The target is an HMG box domain-containing protein from Symbiodiniaceae, possibly just one domain of the full protein. The site spans a helical surface, basic loops and an extended strand near the C-terminus.

Target sequence: MANEQPRRPASAYFLWLTASREEIAKGLGTKKASEVSKKAGELWKAMSEGEKQEFEVQARSLKSEYDKRMSLFKAQGGVVTRKRPAEAKEDKPRRPAGGAYGCFLAAEREEIAKSLPEGHKMTDVGKAAGERWRSLTEEEKQPYEEEYQKKLAEYKEAKQSYEETRTIDLVELARPNKKAMAGA

The starting design is a 93-residue minibinder: GSIGRIRVEYEFMLPDGRTATMILFVEYNKDDGSARARLKVNSKTVAEFLEENKDEIAEELGEVFLEYKDKPEDELEQGFEMVLEQIADLINQ

A model of the two together, with the target as the first chain:
């Protein structure tokens, strides 16, 4: 095998869930992921230690193989890397203003201002831009309409992402060591 | 008191073609071995999966934390990222 970074194997629960998801869905008569996931969690918690053991053994075996491959990967000069995250969109998105004309104005404002006499007012730029826009044919306006529709589509996706944002509190991953706290 | 904070971000594509992003925030204390976490996600579908499986996800992330807490922080971060990758794979099955 090439010197590829090994993938971490699934835990016992994730191995079991992968193997069981279809049967759980059939038993419930649903394809709703939330219902299947809720039932899966209930079933796993109800399983005895012996019932889980097959998957625990499998998980430990896969982890042992992963550890060996990771050690070899590093020994051969491999460097552990992470996938690059996307940039987060933190602010509430704003609908693009002005339509196709707004795109035209943004693209042409500087050139239009240069065509006017020195000392012109900002309102003069707006009047000239409006006059030029109205003189364009429909075909000449089309690139600005396409740009506006692209911006509008991007806004709609960003708005959906913003409105669907949720935070899930996992609480404690690891509890404080009781011995370390006893002296308090 | 050695307090550490970790932020791990994982982006993936949902079956419907939209992009979802999970951001894991972990705060931990090397002196007493404690750790707390939360996940922020920009998809209701992903959020439902995370909520319904949160105890098991917390247990898995906790195992990663205990395994790597005394190793370089980038290895701990990579362990967390791989759990997020496994979650994304499960959601897309």
């Amino acid at each position: 095998m090439a010197n590829e970074q090994p993938r971490r194997p699934a835990s016992a629960y994730f191995l079991w869930l992968t193997a069981s998801r279809e049967e759980i869905a059939k038993g419930l008569g649903t394809k709703k992921a939330s219902e299947v996931s809720k039932k899966a969690g209930e079933l796993w918690k109800a399983m005895s230690e012996g019932e889980k053991q097959e998957f625990e053994v499998q998980a430990r075996s896969l982890k042992s193989e992963y550890d060996k491959r990771m050690s070899l990967f590093k020994a051969q000069g491999g460097v552990v890397t992470r996938k690059r995250p996307a940039e987060a969109k933190e602010d509430k998105p704003r609908r693009p203003a002005g339509g196709a004309y707004g795109c035209f104005l943004a693209a042409e404002r500087e050139e239009i201002a240069k065509s006017l006499p020195e000392g012109h007012k900002m309102t003069d730029v707006g009047k000239a831009a409006g006059e030029r826009w109205r003189s364009l044919t429909e075909e000449e306006k089309q690139p600005y309409e396409e740009e506006y529709q692209k911006k509008l589509a991007e806004y709609k996706e960003a708005k959906q992402s913003y409105e669907e944002t949720r935070t899930i509190d996992l609480v404690e991953l690891a509890r404080p060591n009781k011995k370390a706290m006893a002296g308090a | 008191g050695s307090i550490g904070r970790i932020r791990v971000e994982y982006e993936f594509m949902l079956p419907d073609g939209r992009t979802a992003t999970m951001i894991l925030f972990v705060e931990y204390n090397k002196d007493d071995g404690s750790a707390r976490a939360r996940l922020k996600v920009n998809s209701k579908t992903v959020a439902e999966f995370l909520e319904e499986n949160k105890d098991e996800i917390a247990e898995e992330l906790g195992e990663v934390f205990l395994e790597y807490k005394d190793k370089p922080e980038d290895e701990l971060e990579q362990g967390f990222e791989m759990v997020l990758e496994q979650i994304a794979d499960l959601i897309n099955q």

All structures and binding outcomes here are computer predictions, not measurements. Each candidate carries substitutions in the binder and is compared with the parent sequence, the best design up to that point.

## Positions 35, 65 and 81

Would dropping A35->E, F65->N and E81->M from the panel mean missing a better binder?

No, predicted binding declines, and the candidate has no reliable pose. In the parent, A35 pairs with the backbone of target L173 and A174, F65 rests against target A174, and E81 forms a salt bridge with target R82. Added polarity beside a hydrophobic patch or the lost charge could be responsible.

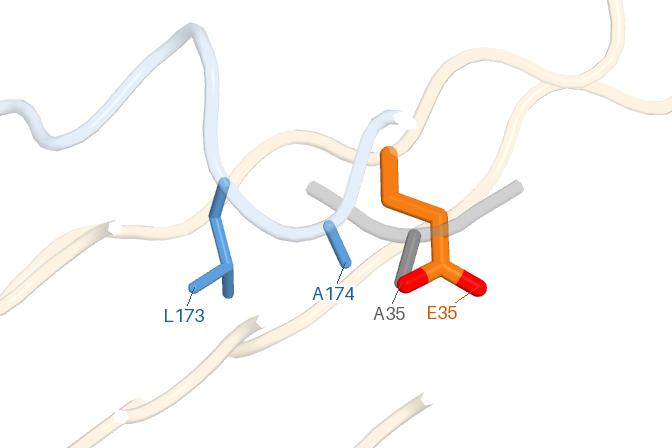
A35->E is shown near target L173 and A174, with the old side chain gray, the new one orange and target residues blue. These views use one predicted model apiece and draw its polar contacts as dashes; the description keeps to bonds found in a majority of the models.

## Positions 38, 78 and 86

How does R38->M with Q78->M and Q86->E rank against the parent sequence?

Below it in predicted binding, with no dependable placement. R38 originally contacts target T167, Q78 meets target V80, and Q86 hydrogen-bonds to the backbone of target R8 and P9. Glutamate cannot donate hydrogen bonds as glutamine does, though no single substitution can be blamed.

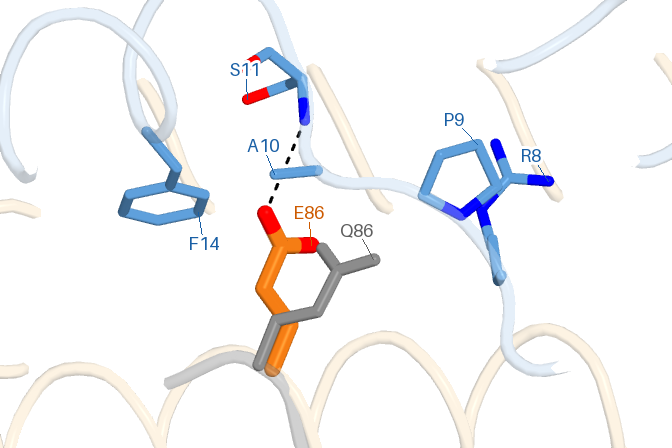
Q86->E is shown with target R8, P9, A10, S11 and F14.

## Positions 33, 47 and 81

Is G33->D with A47->I and E81->S something I'd regret ordering?

Probably; modelled binding gets worse and the pose is uncertain. G33 grazes target A174 and R175 in the parent, while A47 sits against target R166. Larger side chains may crowd these spots, and serine gives up E81's salt bridge to target R82.

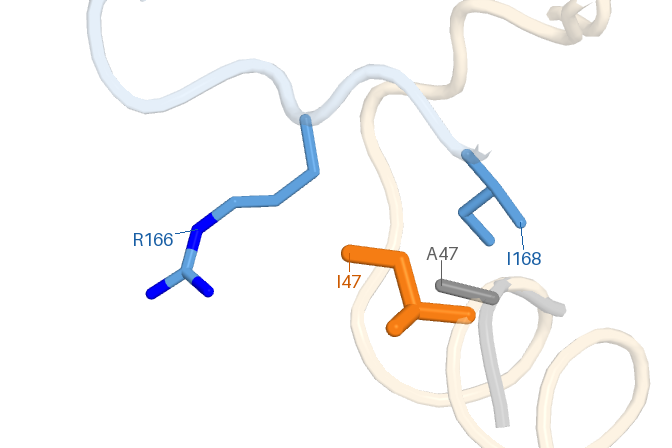
A47->I is shown with target R166 and I168.

## Position 74

How does D74->E look for binding?

Unremarkable, with predicted binding about unchanged. D74, in the binder's second helix, has no consistent target contact, and the longer glutamate only brushes target V80 and R82. The parent sequence stays.

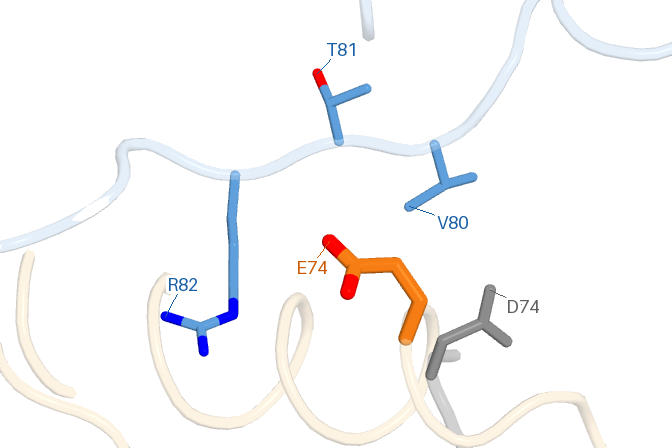
D74->E is shown with target V80, T81 and R82.

## Position 75

Does E75->D strengthen the binder's hold on the target?

Yes, predicted binding improves greatly, and this becomes the parent sequence. E75 forms a salt bridge with target K74, whereas D75, in a shifted pose, hydrogen-bonds to target S11 and lies against target F14. Binder E60 gains hydrogen bonds to the backbone of target A33 and S34, while some contacts, including binder F49 with target L17, disappear. The shorter acid seems to favor a different seating on the target's helices.

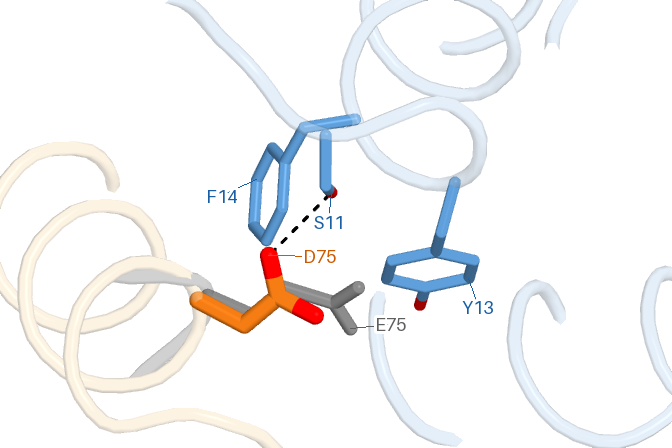
E75->D is shown with target S11, Y13 and F14, the earlier binder overlaid on the candidate's pose.

## Position 75 again

Would skipping D75->I mean overlooking a better binder?

No, computed binding falls sharply, and no trustworthy pose emerges. Isoleucine might suit target F14, but it cannot replace aspartate's hydrogen bond to target S11. Together with the glutamate result, this suggests that both polarity and length matter.

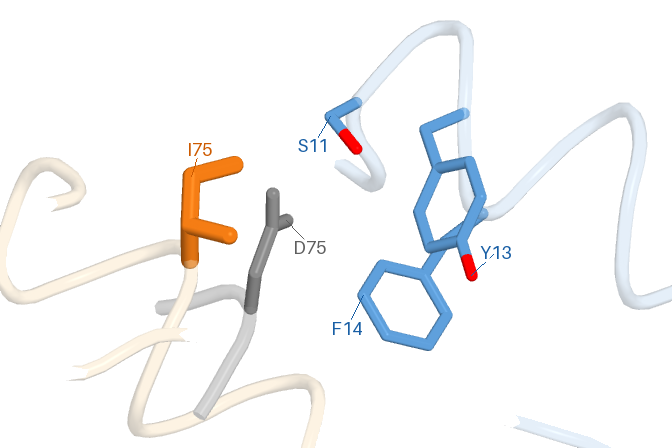
D75->I is shown with target S11, Y13 and F14.

## Position 62

Where does G62->V rank against the parent sequence?

Lower, by prediction. Valine, in the first helix, turns a glancing contact with target L173 into a firm one. However, backbone hydrogen bonds from binder A37 to target V171 and binder D32 to target N177 vanish, suggesting that the bulk displaces the target's strand.

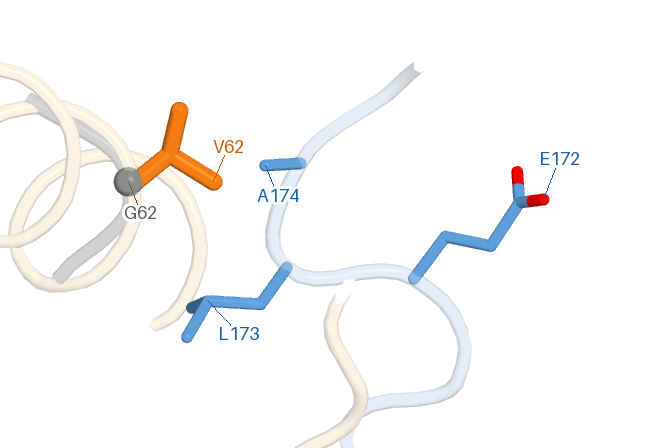
G62->V is shown with target E172, L173 and A174.

## Position 35

Would I regret ordering A35->V?

Not really; expected binding is about the same, so the parent stays. Valine keeps alanine's packing and backbone hydrogen bond with target L173 but loses the bond to target A174. Binder contacts with target P176 and N177 also go, so the strand's far end appears dispensable here.

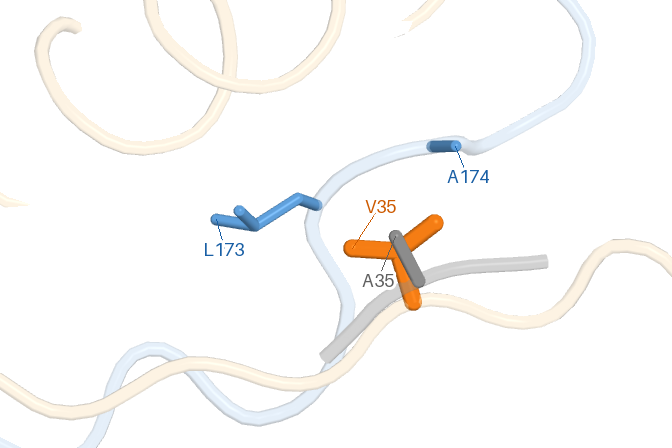
A35->V is shown with target L173 and A174.

## Positions 64, 67 and 68

How does V64->P with E67->K and Y68->R look for binding?

Very poor: predicted binding deteriorates steeply, leaving no credible pose. In the parent, V64 covers target A33 and S34, E67 meets target S37 and K38, and Y68 hydrogen-bonds to target Y13 and S37 while touching target F14. Proline may disrupt the helix, lysine may repel target K38, and arginine removes the aromatic ring; their effects cannot be separated.

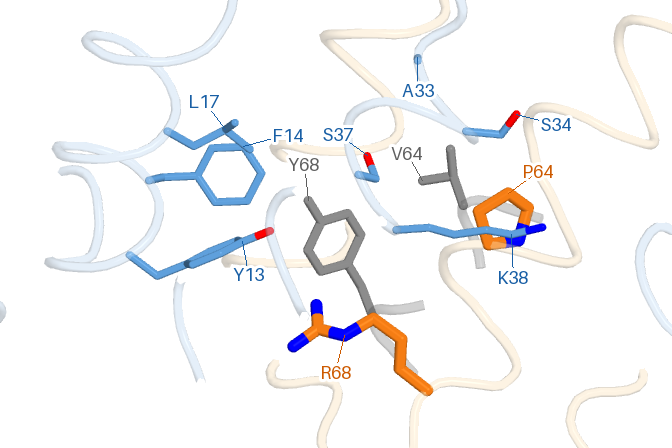
Y68->R and V64->P are shown with target Y13, F14, A33, S34 and S37, the candidate overlaid on the parent's pose.

## Positions 9, 25 and 43

Do E9->D, F25->K and S43->Q together tighten the binder's grip?

No, modelled binding is much weaker. Position 9 loses its salt bridge to target R84, position 25 its packing against target E87, and position 43 still only skims target E164. Binder R18 and K44 also lose their bonds to target E164, and binder N42 its bond to target S161, so the damage may be partly indirect.

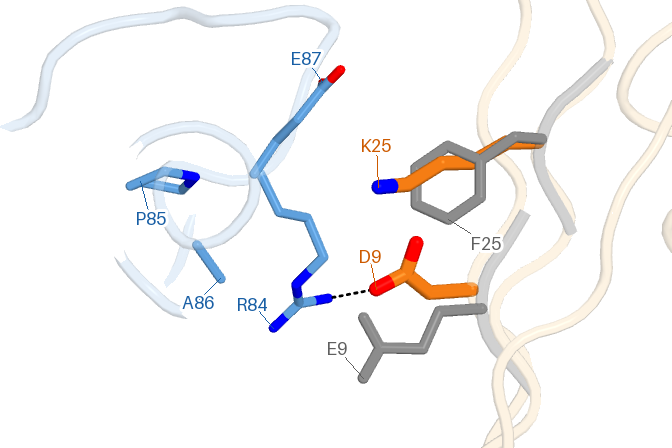
E9->D and F25->K are shown with target R84, P85, A86 and E87.

## Position 44

If I leave out K44->Q, do I miss a better binder?

No, predicted binding drops substantially. K44 lies against target E164 and R166, with a backbone hydrogen bond to the former. Glutamine removes the like-charge pairing with target R166 but makes no lasting contact, and binder N42 loses its bond to target S161. A long positive side chain may help hold the acidic target E164 in place.

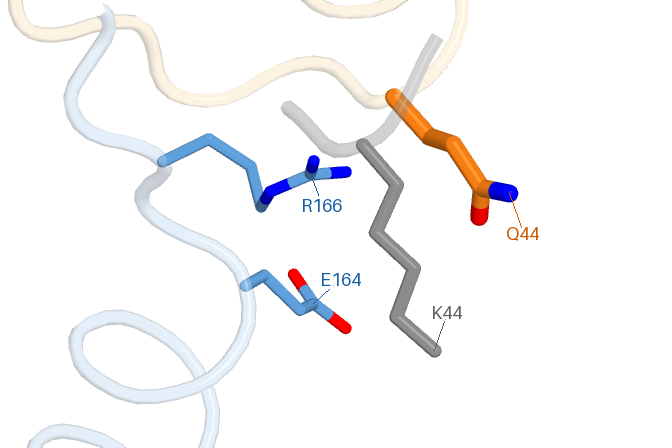
K44->Q is shown with target E164 and R166.

## Position 41

How does V41->N compare with the parent sequence?

It ranks far below in computed binding and cannot be placed with confidence. V41, on the binder's third strand, pairs with the backbone of target R166. Asparagine is a poorer strand former than valine, which plausibly undermines that pairing.

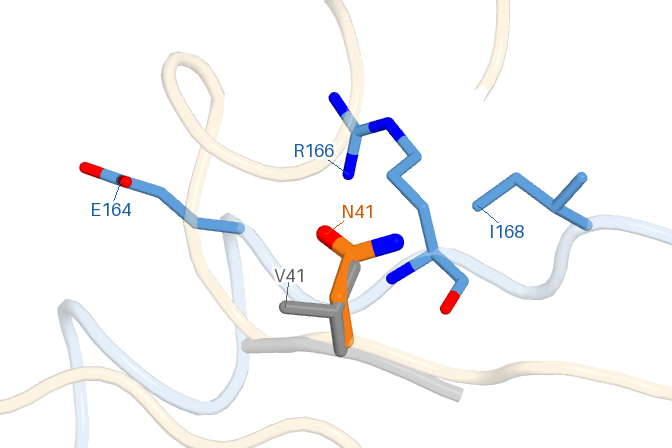
V41->N is shown with target E164, R166 and I168, the candidate overlaid on the parent's pose.

## Positions 7, 43 and 78

Is R7->Y with S43->N and Q78->R an order I'd regret?

No, predicted binding improves, and all three carry forward. Tyrosine removes a like-charge pairing with target R84 and extends packing to target P85. R78 keeps glutamine's contact with target F14, adding target A10 and a hydrogen bond to the backbone of target R8, despite the nearby positive target R7. Binder E81 gains a salt bridge to that arginine, while position 43 remains marginal. The credit belongs to the set.

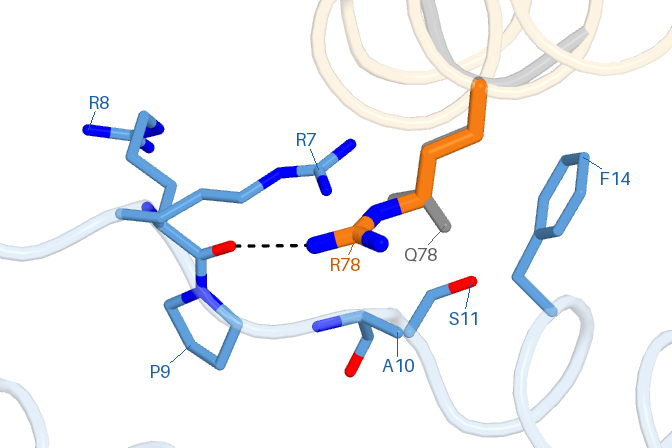
Q78->R is shown with target R7, R8, P9, A10, S11 and F14.

## Position 32

What is the binding outlook for D32->E?

Essentially unchanged in the model, so the parent stays. This loop aspartate only brushes target R175, P176 and N177, and glutamate grazes just the proline. Neither acid forms a salt bridge with the arginine.

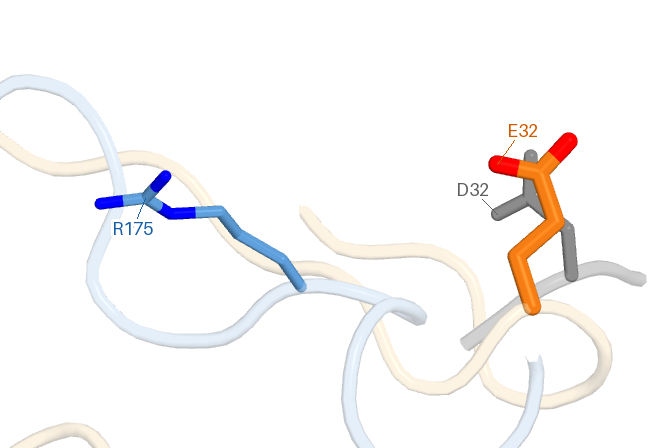
D32->E is shown with target R175.

## Positions 39, 71 and 74

Do L39->I, K71->H and D74->E together strengthen binding?

Yes, predicted binding rises, making this the parent sequence. I39 preserves leucine's backbone pairing with target I168 and packing against target L170. H71 reaches target Y13, where lysine had no stable contact. E74 retains the salt bridge to target R8 that aspartate makes in this pose, and binder E73 and E77 now join it. The ring contact and acidic cluster may both help, but neither is tested alone.

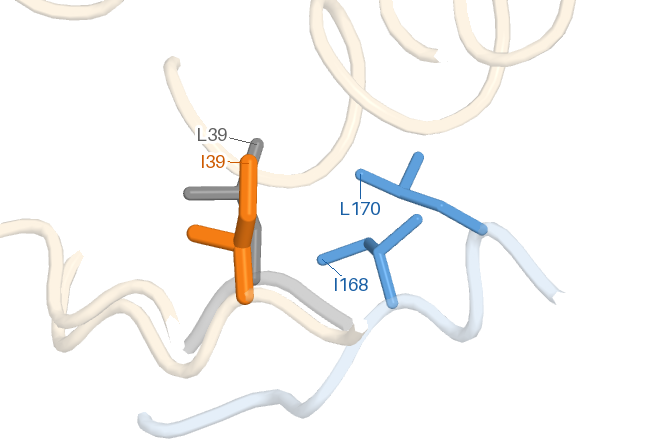
L39->I is shown with target I168 and L170.

## Positions 23, 44 and 66

Would passing over I23->V, K44->R and L66->V cost me a better binder?

No, this candidate is expected to bind about equally, and the parent stays. V23 gives up packing against target P85, and V66 loses a faint contact with target A174. R44, despite lying near target R166, keeps lysine's contacts with target E164, which fits a preference for a long positive side chain.

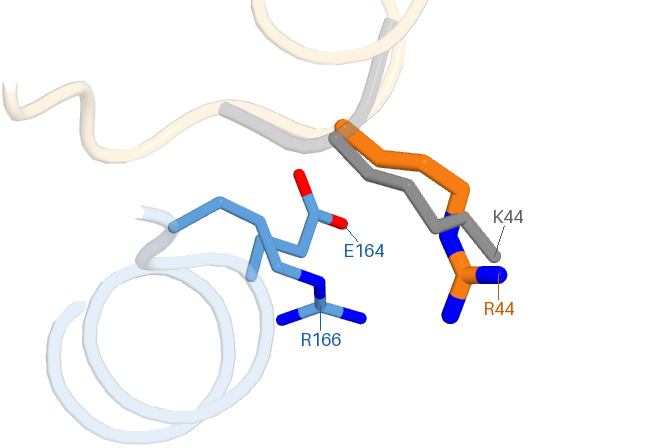
K44->R is shown with target E164 and R166.

## Position 40

How should K40->A be ranked against the parent sequence?

Level with it in predicted binding, and it is not carried forward. Lysine rests against target T165, whereas alanine just skims target R166 and T167. This side chain apparently adds little, unlike its neighbor V41.

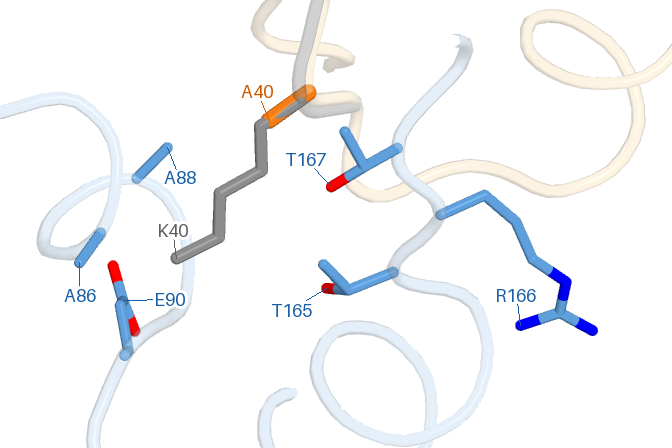
K40->A is shown with target T165, R166 and T167.

## Positions 50, 71 and 78

Would I be sorry to order L50->M with H71->V and R78->D?

Probably; computed binding is far worse. M50 keeps the contact with target I168, but V71 loses target Y13. D78 gains salt bridges to target R7 and R8 and still touches target F14, yet gives up target A10 and the backbone bond to target R8. Binder E73 also loses its bridge to that arginine. The new charge pairs seem not to offset these combined losses.

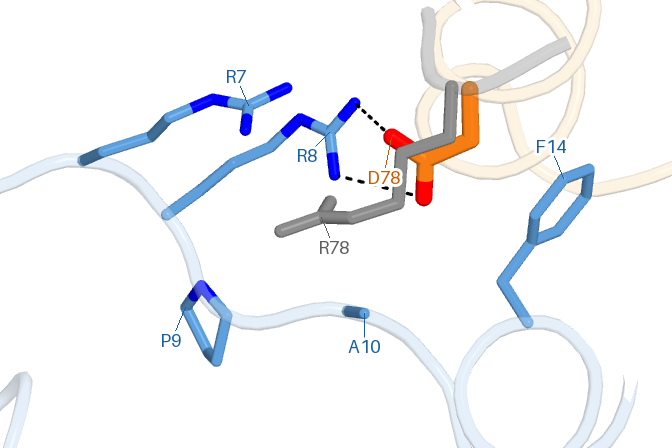
R78->D is shown with target R7, R8, P9, A10 and F14.

## The resulting design

The best design carries R7->Y, L39->I, S43->N, K71->H, D74->E, E75->D and Q78->R. It is predicted to bind far better than the starting design, with a confidently modelled interface.

Its sequence is: GSIGRIYVEYEFMLPDGRTATMILFVEYNKDDGSARARIKVNNKTVAEFLEENKDEIAEELGEVFLEYKDHPEEDLERGFEMVLEQIADLINQ

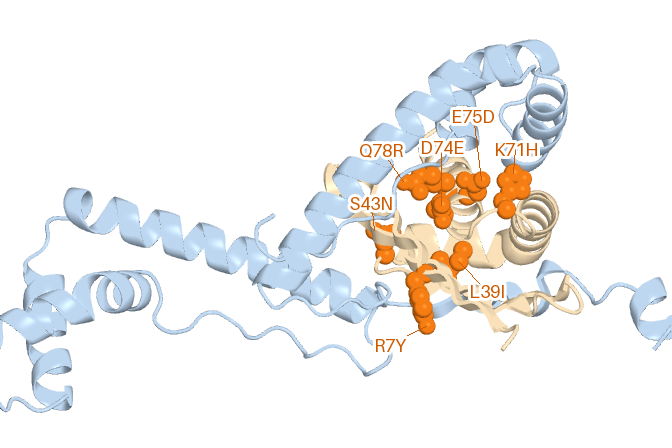
The final complex shows the target in pale blue, the binder in pale orange and side chains that differ from the start as orange spheres.

## What this target wants

The predictions favor a binder strand that pairs with target R166 through A174, using small or strand-forming hydrophobic residues at binder positions 35, 37, 39 and 41. They also favor lysine or arginine at binder position 44, beside target E164.

Against the target's helices, the clearest preference is aspartate at binder position 75, bonding to target S11. Binder Y68 and H71 supply rings against target Y13, binder R78 reaches the backbone of target R8, and binder acids at 73, 74, 77 and 81 complement target R7 and R8. Binder Y7 covers target R84 and P85. Support for these latter choices comes from contacts and grouped substitutions, so it is less certain.

Binder positions 32 and 40 tolerate the changes tried. The predictions disfavor valine at 62, asparagine at 41, glutamine at 44, and glutamate or isoleucine at 75. An extra contact or salt bridge is no guarantee of better predicted binding when existing hydrogen bonds are lost with it.